The target is a cadherin domain of human Cadherin-23: SNASYEAAILENLALGTEIVRVQAYSIDNLNQITYRFNAYTSTQAKALFKIDAITGVITVQGLVDREKGDFYTLTVVADDGGPKVDSTVKVYITVLDENDNSPRF

The starting antibody Fv, with VH and VL each numbered sequentially: VH: QVQLQQWGAGLLKPSETLSLTCAVYGGSFSNVFLSWIRQPPGKGLEWIGEILDLRYINYNPSLKSRVTMSVDTSKNQFSLKVSSVTAADTAVYFCARRELGEGESEVWGKGTTVTVSS VL: QSVLTQPPSASGTPGQRVSISCSGSSSNIGSTVVWWYQQLPGTAPKLLIFFNDNRPSGVPDRFSGSKSGTSASLAISGLRSEDEADYYCAARDSRDGSNVFGTGTKVTVL

Folding the sequences together gives this model.
């Protein structure tokens, strides 16, 4: 696992769209990691994004509107069921304007 | 390890179009910001613009009317054009690539010195 | 058009701590994360700090970043002669999505 992840998404993404996948692995056992947001993740961010407890995939679950917020920090806990401290990582999400800035060939 | 190589004409006359190219070795164009930044002699860094995933582009508002960035995925290259150059466009121009997702992967080209003669 | 303001210079002797401020606004530093870059003479900038206070692999822990309100700070502890360089902060402006660099600080080791 890494200390941080970054994603950039366009506003108005369809619900269920995958944003980024957080991956961690257990030193003792590679097959029992669960993922969740912790209390440092804002209520607004939890309303917009969810994380799959098994896969670590973060998806959109609310309407992303750049005028209501253009940057979010998610704090993800990776819990391997082991005896000690769970690891955490931050996920930084930038919301970009979807209008008329397509690249050219 | 991702590497960037950049090239282009280094001496221009006023009103010409500056054209620079940056090749990406060891990395893809998916889920990355591709950027151009310039630095006039003895001055600070100025962001010119960026492309994300071939679907998003944004330019410095003060340069937007004269700047075009583009991508050639078949060659793993991205390019900058600045039209109607003046002496104020004299600078070292850098390309840069920053991966989204895991980690802290950001690499810069070595720079191309561009001089606009008077 | 917006710019992040840094002092033009800072100096110290070897072993001292030098801090570089970066002043912005609620639309940039206040709403997003801050990057710092080191530019050694005659070279391209190199990422030094990302996401306010994280160091890339290979950057010594004597470099640290912080952010409070609309300002950010880079600190260099245990100053060494190889730290003589220009330092730039950077952030995204939330109003138009553009990236902005600070005005730059030349660090001199006396």
């Amino acid at each position: 696992s890494n200390a941080s992840y970054e994603a950039a998404i366009l506003e108005n993404l369809a619900l269920g769209t995958e944003i980024v996948r957080v991956q961690a692995y257990s030193i003792d056992n590679l097959n029992q990691i669960t993922y969740r947001f912790n209390a440092y993740t804002s209520t607004q961010a939890k309303a917009l994004f969810k994380i799959d407890a098994i896969t670590g995939v973060i998806t959109v679950q609310g309407l992303v509107d750049r005028e209501k917020g253009d940057f979010y920090t998610l704090t993800v806990v990776a819990d391997d069921g082991g005896p000690k401290v769970d690891s955490t990582v931050k996920v930084y999400i930038t919301v970009l304007d979807e209008n008329d800035n397509s690249p050219r060939f | 390890q991702v590497q960037l190589q950049q090239w282009g004409a280094g001496l221009l006359k006023p009103s010409e179009t500056l054209s620079l190219t940056c090749a990406v070795y060891g990395g893809s164009f998916s889920n990355v910001f591709l950027s151009w930044i310039r630095q006039p002699p003895g001055k600070g860094l100025e962001w010119i613009g960026e492309i994300l995933d071939l679907r998003y582009i944004n330019y410095n508002p003060s340069l937007k009317s004269r700047v075009t960035m583009s991508v050639d995925t078949s060659k793993n290259q991205f390019s900058l054009k600045v039209s109607s150059v003046t002496a104020a466009d004299t600078a070292v121009y850098f390309c840069a690539r920053r991966e989204l997702g895991e980690g802290e992967s950001e690499v810069w080209g070595k720079g191309t010195t561009v001089t606009v003669s008077s | 058009q917006s710019v992040l303001t840094q002092p033009p210079s800072a100096s110290g002797t070897p072993g001292q701590r030098v801090s570089i401020s970066c002043s912005g606004s609620s639309s940039n530093i206040g709403s997003t994360v801050v990057w710092w870059y080191q530019q050694l003479p005659g070279t391209a900038p190199k990422l030094l700090i990302f996401f306010n206070d994280n160091r890339p692999s290979g950057v010594p822990d004597r470099f640290s970043g912080s952010k409070s309100g609309t300002s950010a700070s880079l600190a260099i502890s245990g100053l060494r002669s190889e730290d003589e360089a220009d330092y730039y902060c950077a952030a995204r402006d939330s109003r138009d999505g553009s990236n902005v660099f600070g005005t730059g600080t030349k660090v001199t080791v006396l």

All structures and binding outcomes here come from computed predictions, not from measurements.

Will VH Arg98Leu/Glu102Tyr with VL Phe51Leu let the binder engage the target more strongly?

Result: No, about as strongly, by prediction. VH Leu98 gives up the salt bridge to target Glu6, while VH Tyr102 reaches target Ala3 as well as Tyr5. VL Leu51 covers the same residues as the phenylalanine. Added contacts may offset the lost charge pair, and the starting design stays.

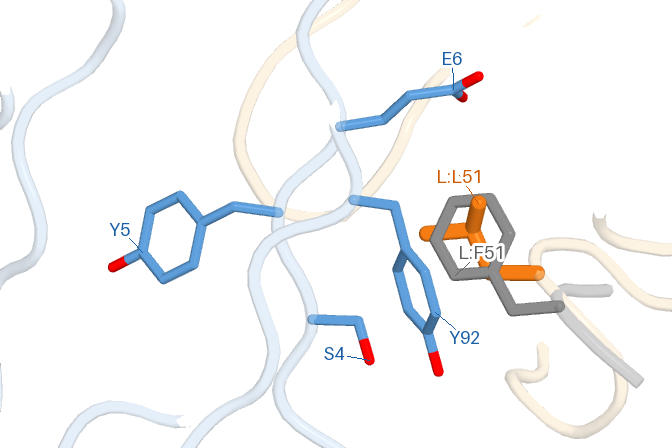
VL Phe51Leu beside target Ser4, Glu6 and Tyr92, with the old side chain gray, the new one orange and target residues blue. Each close-up shows one of several predicted models, with close polar atoms joined by dashes; the text counts only contacts that most of the models share.

Is the VH Arg55Ile/Gly103Tyr mutant predicted to improve on the best design so far?

Result: No, it is a step backward. VH position 55 only grazes the target before and after, and VH Tyr103 keeps the backbone hydrogen bond to target Ser4 without adding anything through its ring. These contacts do not explain the decline.

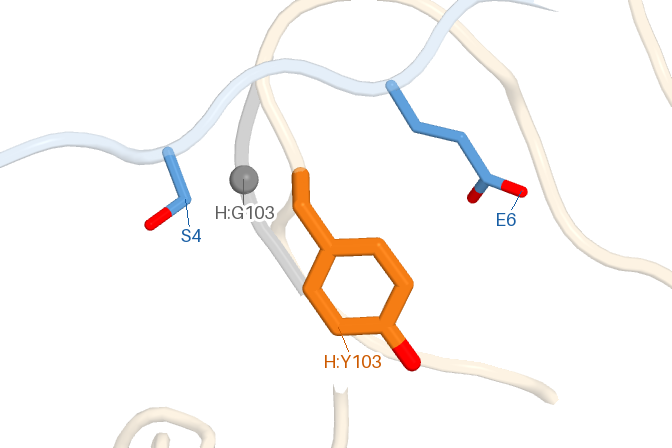
VH Gly103Tyr with target Ser4 and Glu6.

How does VH Arg98Tyr with VL Thr32Phe/Phe50Gln change binding?

Result: It sharply erodes predicted binding. The mutant has no reliable placement on the target. VH Arg98 had paired with target Glu6, whereas both VL residues were peripheral. Since an earlier mutant tolerates losing that salt bridge, its loss alone seems an insufficient explanation.

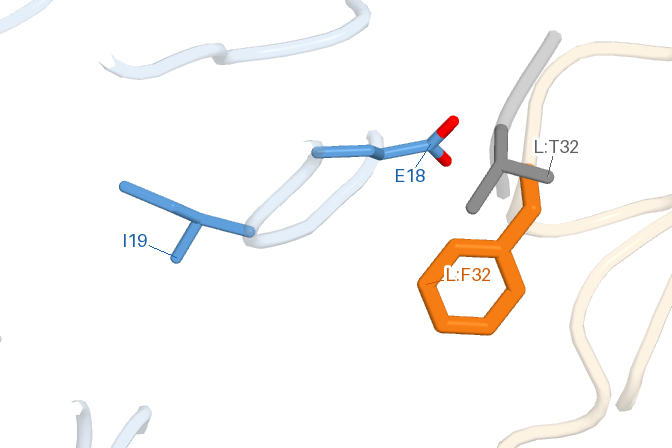
VL Thr32Phe near target Glu18 and Ile19, with the old binder laid onto the new pose.

Will VH Tyr56Phe with VL Val33Met/Ser94Lys give a stronger hold on the target?

Result: No, a far weaker one is predicted. No trustworthy complex emerges. The substitutions remove a hydroxyl near target Leu10 and Leu96, lengthen a side chain against target Phe71 and Tyr92, and put a positive charge near target Arg66. Crowding or repulsion could contribute.

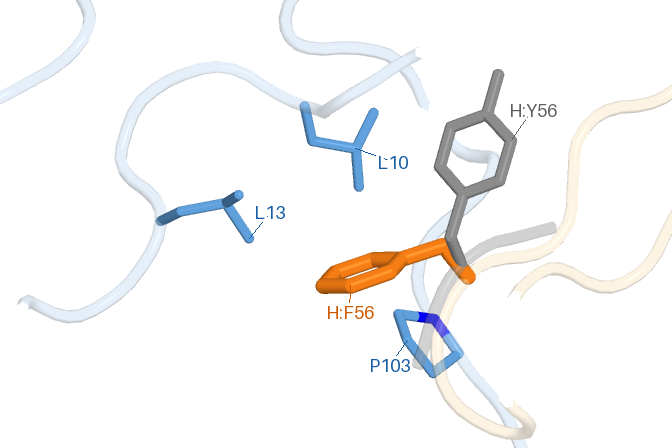
VH Tyr56Phe near target Leu10, Leu13 and Pro103, with the old binder laid onto the new pose.

Is VH Phe33Ala/Ile57Thr with VL Phe51His expected to be an improvement?

Result: No, a large step backward. The binding geometry becomes uncertain. All three substitutions make contact residues smaller or more polar, including VH Phe33, whose ring had covered target Ala8 and Leu96. Lost hydrophobic packing is a plausible cause.

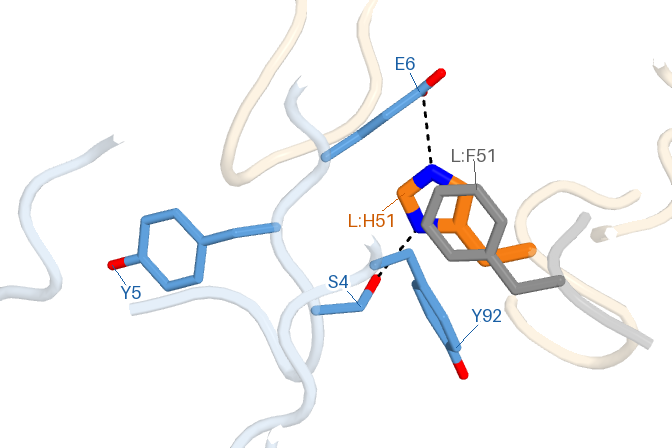
VL Phe51His with target Ser4, Glu6 and Tyr92.

What does VH Glu102Leu with VL Phe51Leu/Asn54Gln do to binding?

Result: It boosts predicted binding. Both leucines keep their predecessors' contacts, the longer VL Gln54 reaches target Ser4, and VL Trp35 settles against target Glu6. The extra packing may outweigh the lost backbone bond between VH Gly103 and target Ser4. All three substitutions carry forward.

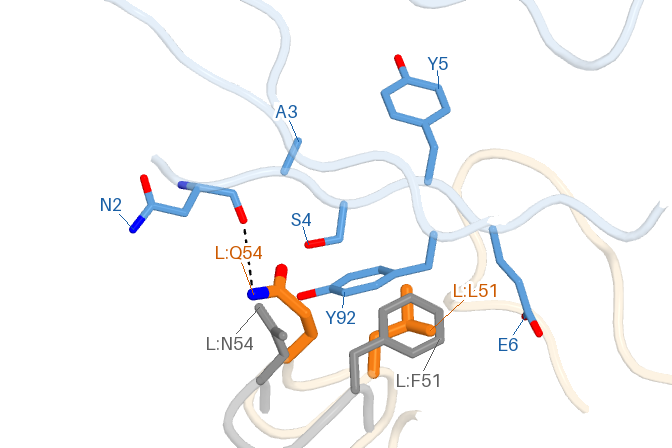
VL Phe51Leu/Asn54Gln with target Ser4, Glu6 and Tyr92.

Will VH Leu52Tyr with VL Val33Thr/Gly97Ser make the binder engage more strongly?

Result: No, about as strongly in the model. VH Tyr52 adds packing against target Leu96 and a hydrogen bond to the backbone of target Ala8. VL Thr33 preserves the valine's contacts, and VL Ser97 bonds to target Arg66. The new bonds may only repay the cost of taking polar groups out of water, and nothing is kept.

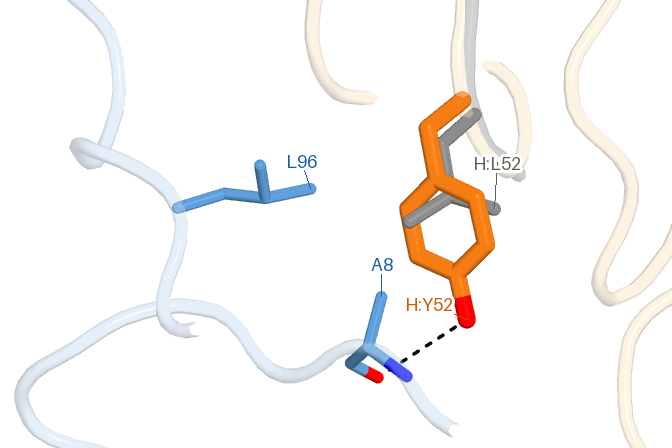
VH Leu52Tyr with target Ala8 and Leu96.

Is VH Ile57Arg/Leu102Glu predicted to surpass the best design so far?

Result: No, it falls behind. VH Arg57 trades packing against target Asn101 for a backbone bond to Asp100, and VH Glu102 bonds to target Ser1 and Asn2. Meanwhile, VL contacts with target Phe71 and Thr94 disappear and VH Lys64 nears the like-charged target Arg104, which may outweigh those gains.

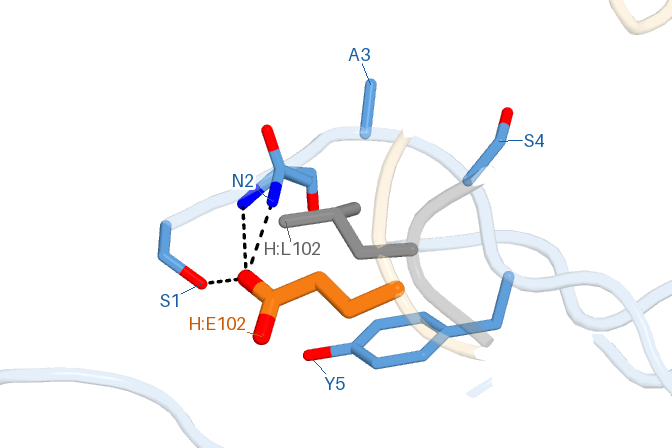
VH Leu102Glu with target Ser1, Asn2 and Tyr5.

How does VH Ile57Leu with VL Arg92Glu affect binding?

Result: It severely erodes predicted binding. The model finds no dependable pose. VH Ile57 had rested against target Asn101, and VL Arg92 against target Thr94. Reversing a charge on a binder facing several acidic residues may be unfavorable, though neither substitution is tested alone.

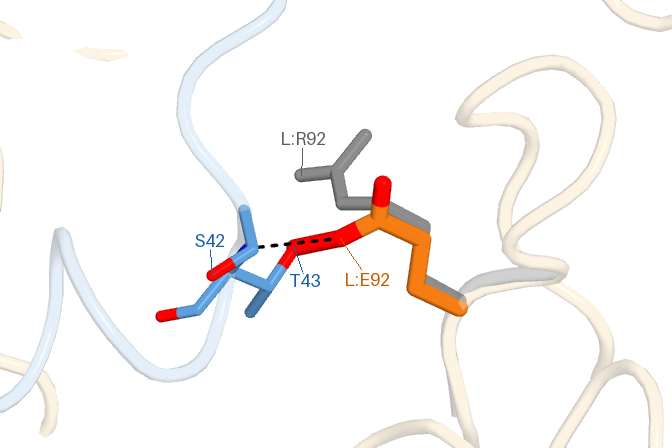
VL Arg92Glu near target Ser42 and Thr43, with the old binder laid onto the new pose.

Will VH Leu52Phe/Leu102Glu with VL Gln54Asn let the binder engage more strongly?

Result: Yes, slightly more strongly, by prediction. VH Phe52 spans target Ala8 and Leu96, where leucine reached only Ala8, suggesting that a ring fills this hydrophobic patch better. The other two substitutions restore starting residues: VH Glu102 bonds to target Ser1, and VL Asn54 to target Ser4. VH Gly103 also regains its backbone bond. This becomes the best design so far.

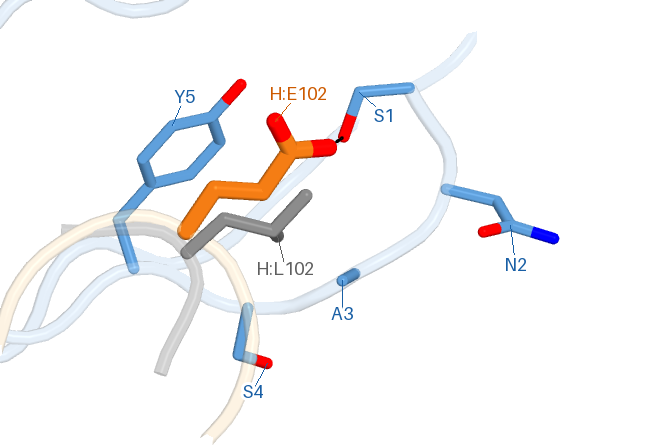
VH Leu102Glu with target Ser1 through Tyr5.

Is the mutant carrying VH Gly103Thr and VL Asp93Glu a predicted improvement?

Result: No, it is roughly equal. CDR-H3 loses its backbone bonds to target Ser4 and Glu6, while VL position 93 still only brushes target Arg66. New CDR-H2 contacts with target Arg104 may compensate. Neither substitution is kept.

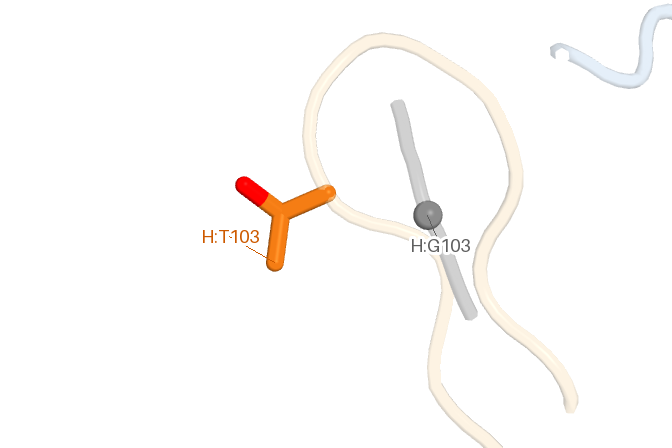
VH Gly103Thr, with the old binder laid onto the new pose and no target residue close enough to draw.

How does VH Arg98Asn/Gly101Lys change binding?

Result: It erodes modelled binding. Target Glu6 loses both its salt bridge with VH Arg98 and its backbone bond with VH Gly101, and neither replacement makes a lasting contact. Lysine does not take over the charge pair, suggesting that a positive charge helps only when suitably placed.

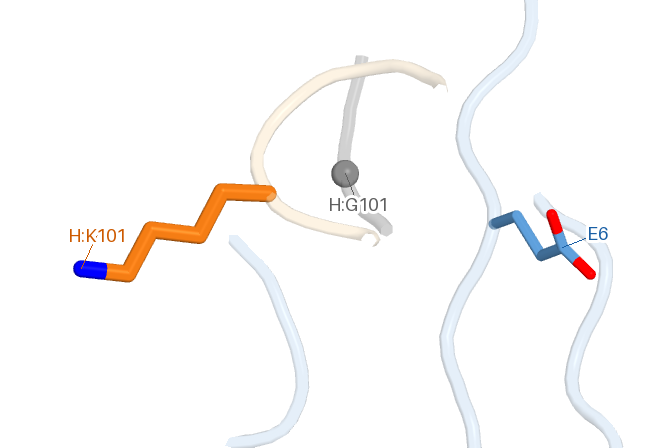
VH Gly101Lys with target Glu6.

Will VH Leu100Val with VL Leu51Tyr/Arg92Tyr strengthen the hold on the target?

Result: No, the predicted hold is far weaker. The tyrosines add hydrogen bonds to target Glu6, Arg66 and Asp70, but the binder shifts. The shorter VH Val100 misses target Ala8, and VH Phe33 leaves target Ala8 and Leu96. New polar contacts apparently cannot replace this hydrophobic packing.

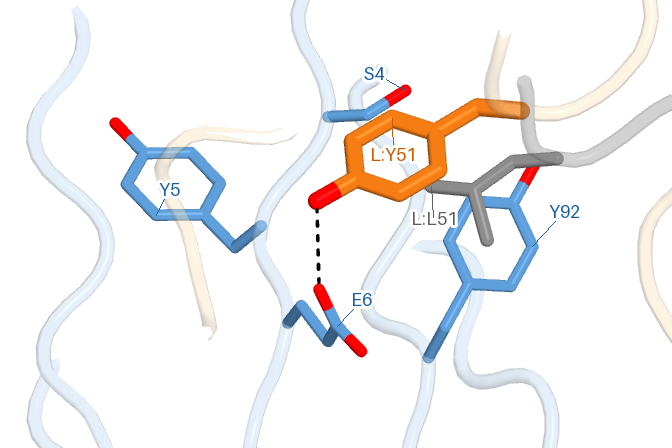
VL Leu51Tyr with target Ser4, Glu6 and Tyr92.

Is VH Phe52Leu/Gly103His with VL Ser94Asn expected to improve on the best design so far?

Result: No, it is a step backward. VH Leu52 no longer reaches target Leu96, VH His103 drops the backbone bond to target Ser4, and VH Leu100 leaves target Ala7 and Ala8. VL Asn94 gains a bond to target Asp70, seemingly too little to cover those losses.

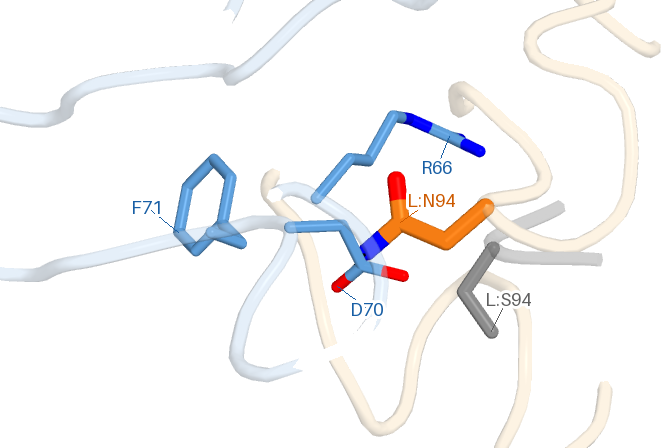
VL Ser94Asn with target Arg66, Asp70 and Phe71.

What does VH Arg55Ser/Tyr56Met/Arg98Trp do to binding?

Result: It greatly weakens predicted binding. No convincing arrangement of the complex remains. VH Arg55 and Tyr56 had both lain against target Leu10, and VH Arg98 had paired with target Glu6. Disturbing both regions at once may be more than the interface can absorb.

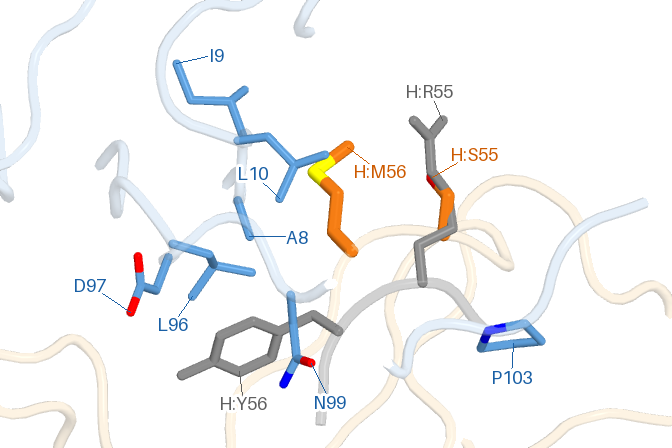
VH Arg55Ser/Tyr56Met with target Leu10, Leu96 and Pro103.

Will VL Thr32His/Leu51Phe let the binder engage the target more strongly?

Result: Yes, more strongly, according to the prediction. VL His32 stays against target Phe71 and adds a hydrogen bond to Asp70, as suits a ring that can both pack and donate a bond. The restored VL Phe51 touches target Ser4 as well as Glu6 and Tyr92, and VL Ser94 also bonds to target Asp70. Both substitutions carry forward.

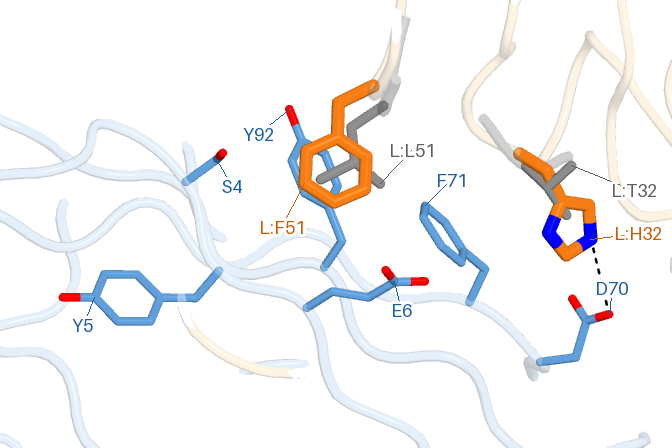
VL Thr32His/Leu51Phe with target Ser4, Glu6, Asp70, Phe71 and Tyr92.

Is VH Phe52Tyr/Glu102His with VL Phe51Asn predicted to be an improvement?

Result: No, roughly equal. VH Tyr52 bonds to the backbone of target Ala8, and VH His102 to target Ser1 and Ala3. VL Asn51 bonds to target Ser4 but stops covering Glu6, which VH Glu104 now approaches with a like charge. Gains and losses seem to cancel, and the mutant is set aside.

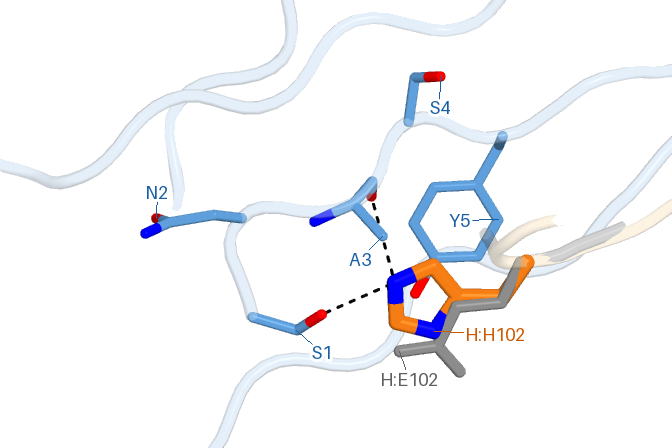
VH Glu102His with target Ser1, Ala3 and Tyr5.

How does VL His32Ser/Val33Leu/Phe51Asn change binding?

Result: It erodes predicted binding. The small VL Ser32 loses the bond to target Asp70 and most contact with Phe71, and VL Ser94 also releases target Asp70. VL Leu33 picks up the contact with target Glu6 that VL Asn51 gives up. Since the previous mutant tolerates VL Asn51, the CDR-L1 substitutions are the likelier cause.

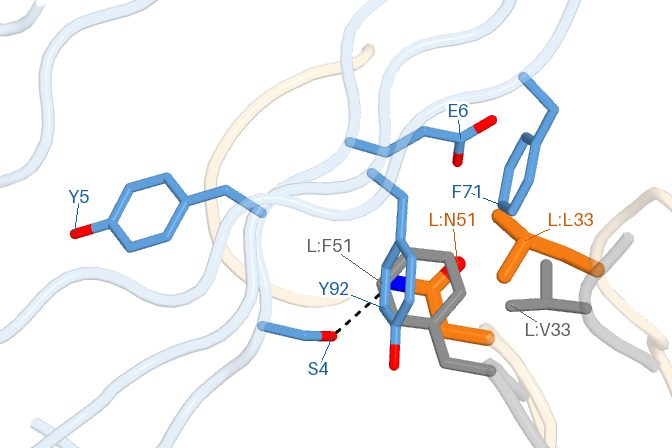
VL Val33Leu/Phe51Asn with target Ser4, Glu6, Phe71 and Tyr92.

Will VL Val33Thr/Phe51Leu make the binder engage more strongly?

Result: No, about as strongly in the model. VL Thr33, shaped much like valine, still lies against target Phe71 and Tyr92. VL Leu51 loses target Ser4 but keeps Glu6 and Tyr92. This tolerance hints that VL His32 mattered more than VL Phe51 in their joint gain. Neither substitution is kept.

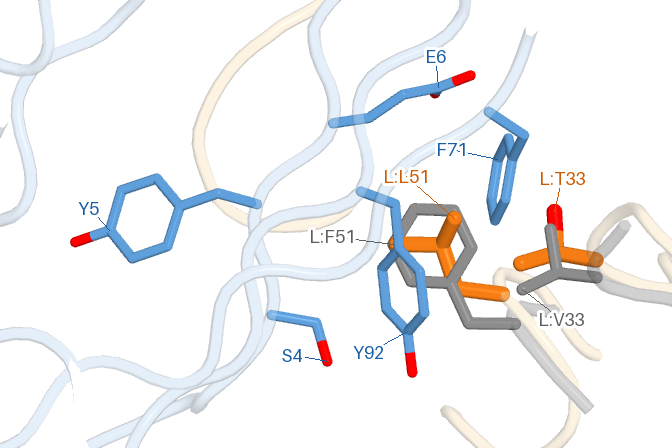
VL Val33Thr/Phe51Leu with target Glu6, Phe71 and Tyr92.

The best design overall differs from the start only by VH Leu52Phe and VL Thr32His, yet is predicted to bind far better: VH: QVQLQQWGAGLLKPSETLSLTCAVYGGSFSNVFLSWIRQPPGKGLEWIGEIFDLRYINYNPSLKSRVTMSVDTSKNQFSLKVSSVTAADTAVYFCARRELGEGESEVWGKGTTVTVSS VL: QSVLTQPPSASGTPGQRVSISCSGSSSNIGSHVVWWYQQLPGTAPKLLIFFNDNRPSGVPDRFSGSKSGTSASLAISGLRSEDEADYYCAARDSRDGSNVFGTGTKVTVL

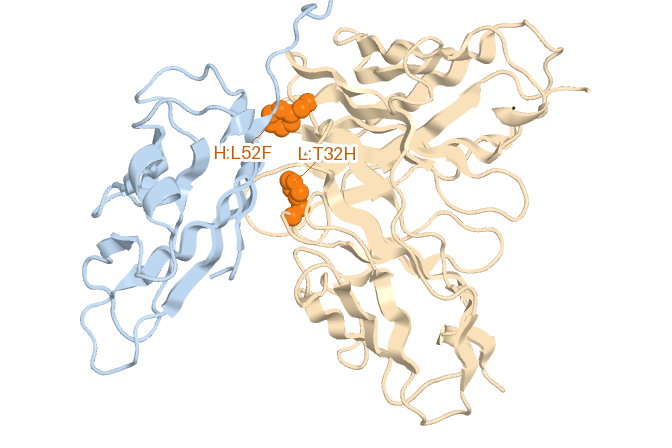
The final complex, with the target pale blue, the binder pale orange, and VH Leu52Phe and VL Thr32His as orange spheres.

The predictions favor hydrophobic cover for target Ala8, Leu10 and Leu96, supplied by aromatic rings at VH 33, 52 and 56 and leucine at VH 100. In CDR-H3, VH Gly101 and Gly103 pair with the backbone of target Glu6 and Ser4, while VH Arg98 supplies a salt bridge. No mutant replacing any of these three comes out ahead.

On VL, they favor histidine at 32 and serine at 94 to bond with target Asp70, a compact valine or threonine at 33, phenylalanine or leucine at 51 against target Tyr92, and arginine at 92 against target Thr94.

Because substitutions come in groups, individual blame is uncertain. Still, the predictions argue against shrinking the VH hydrophobic residues, enlarging VL 33, replacing VL Arg92, or gaining hydrogen bonds at the expense of packing on target Ala8 and Leu96.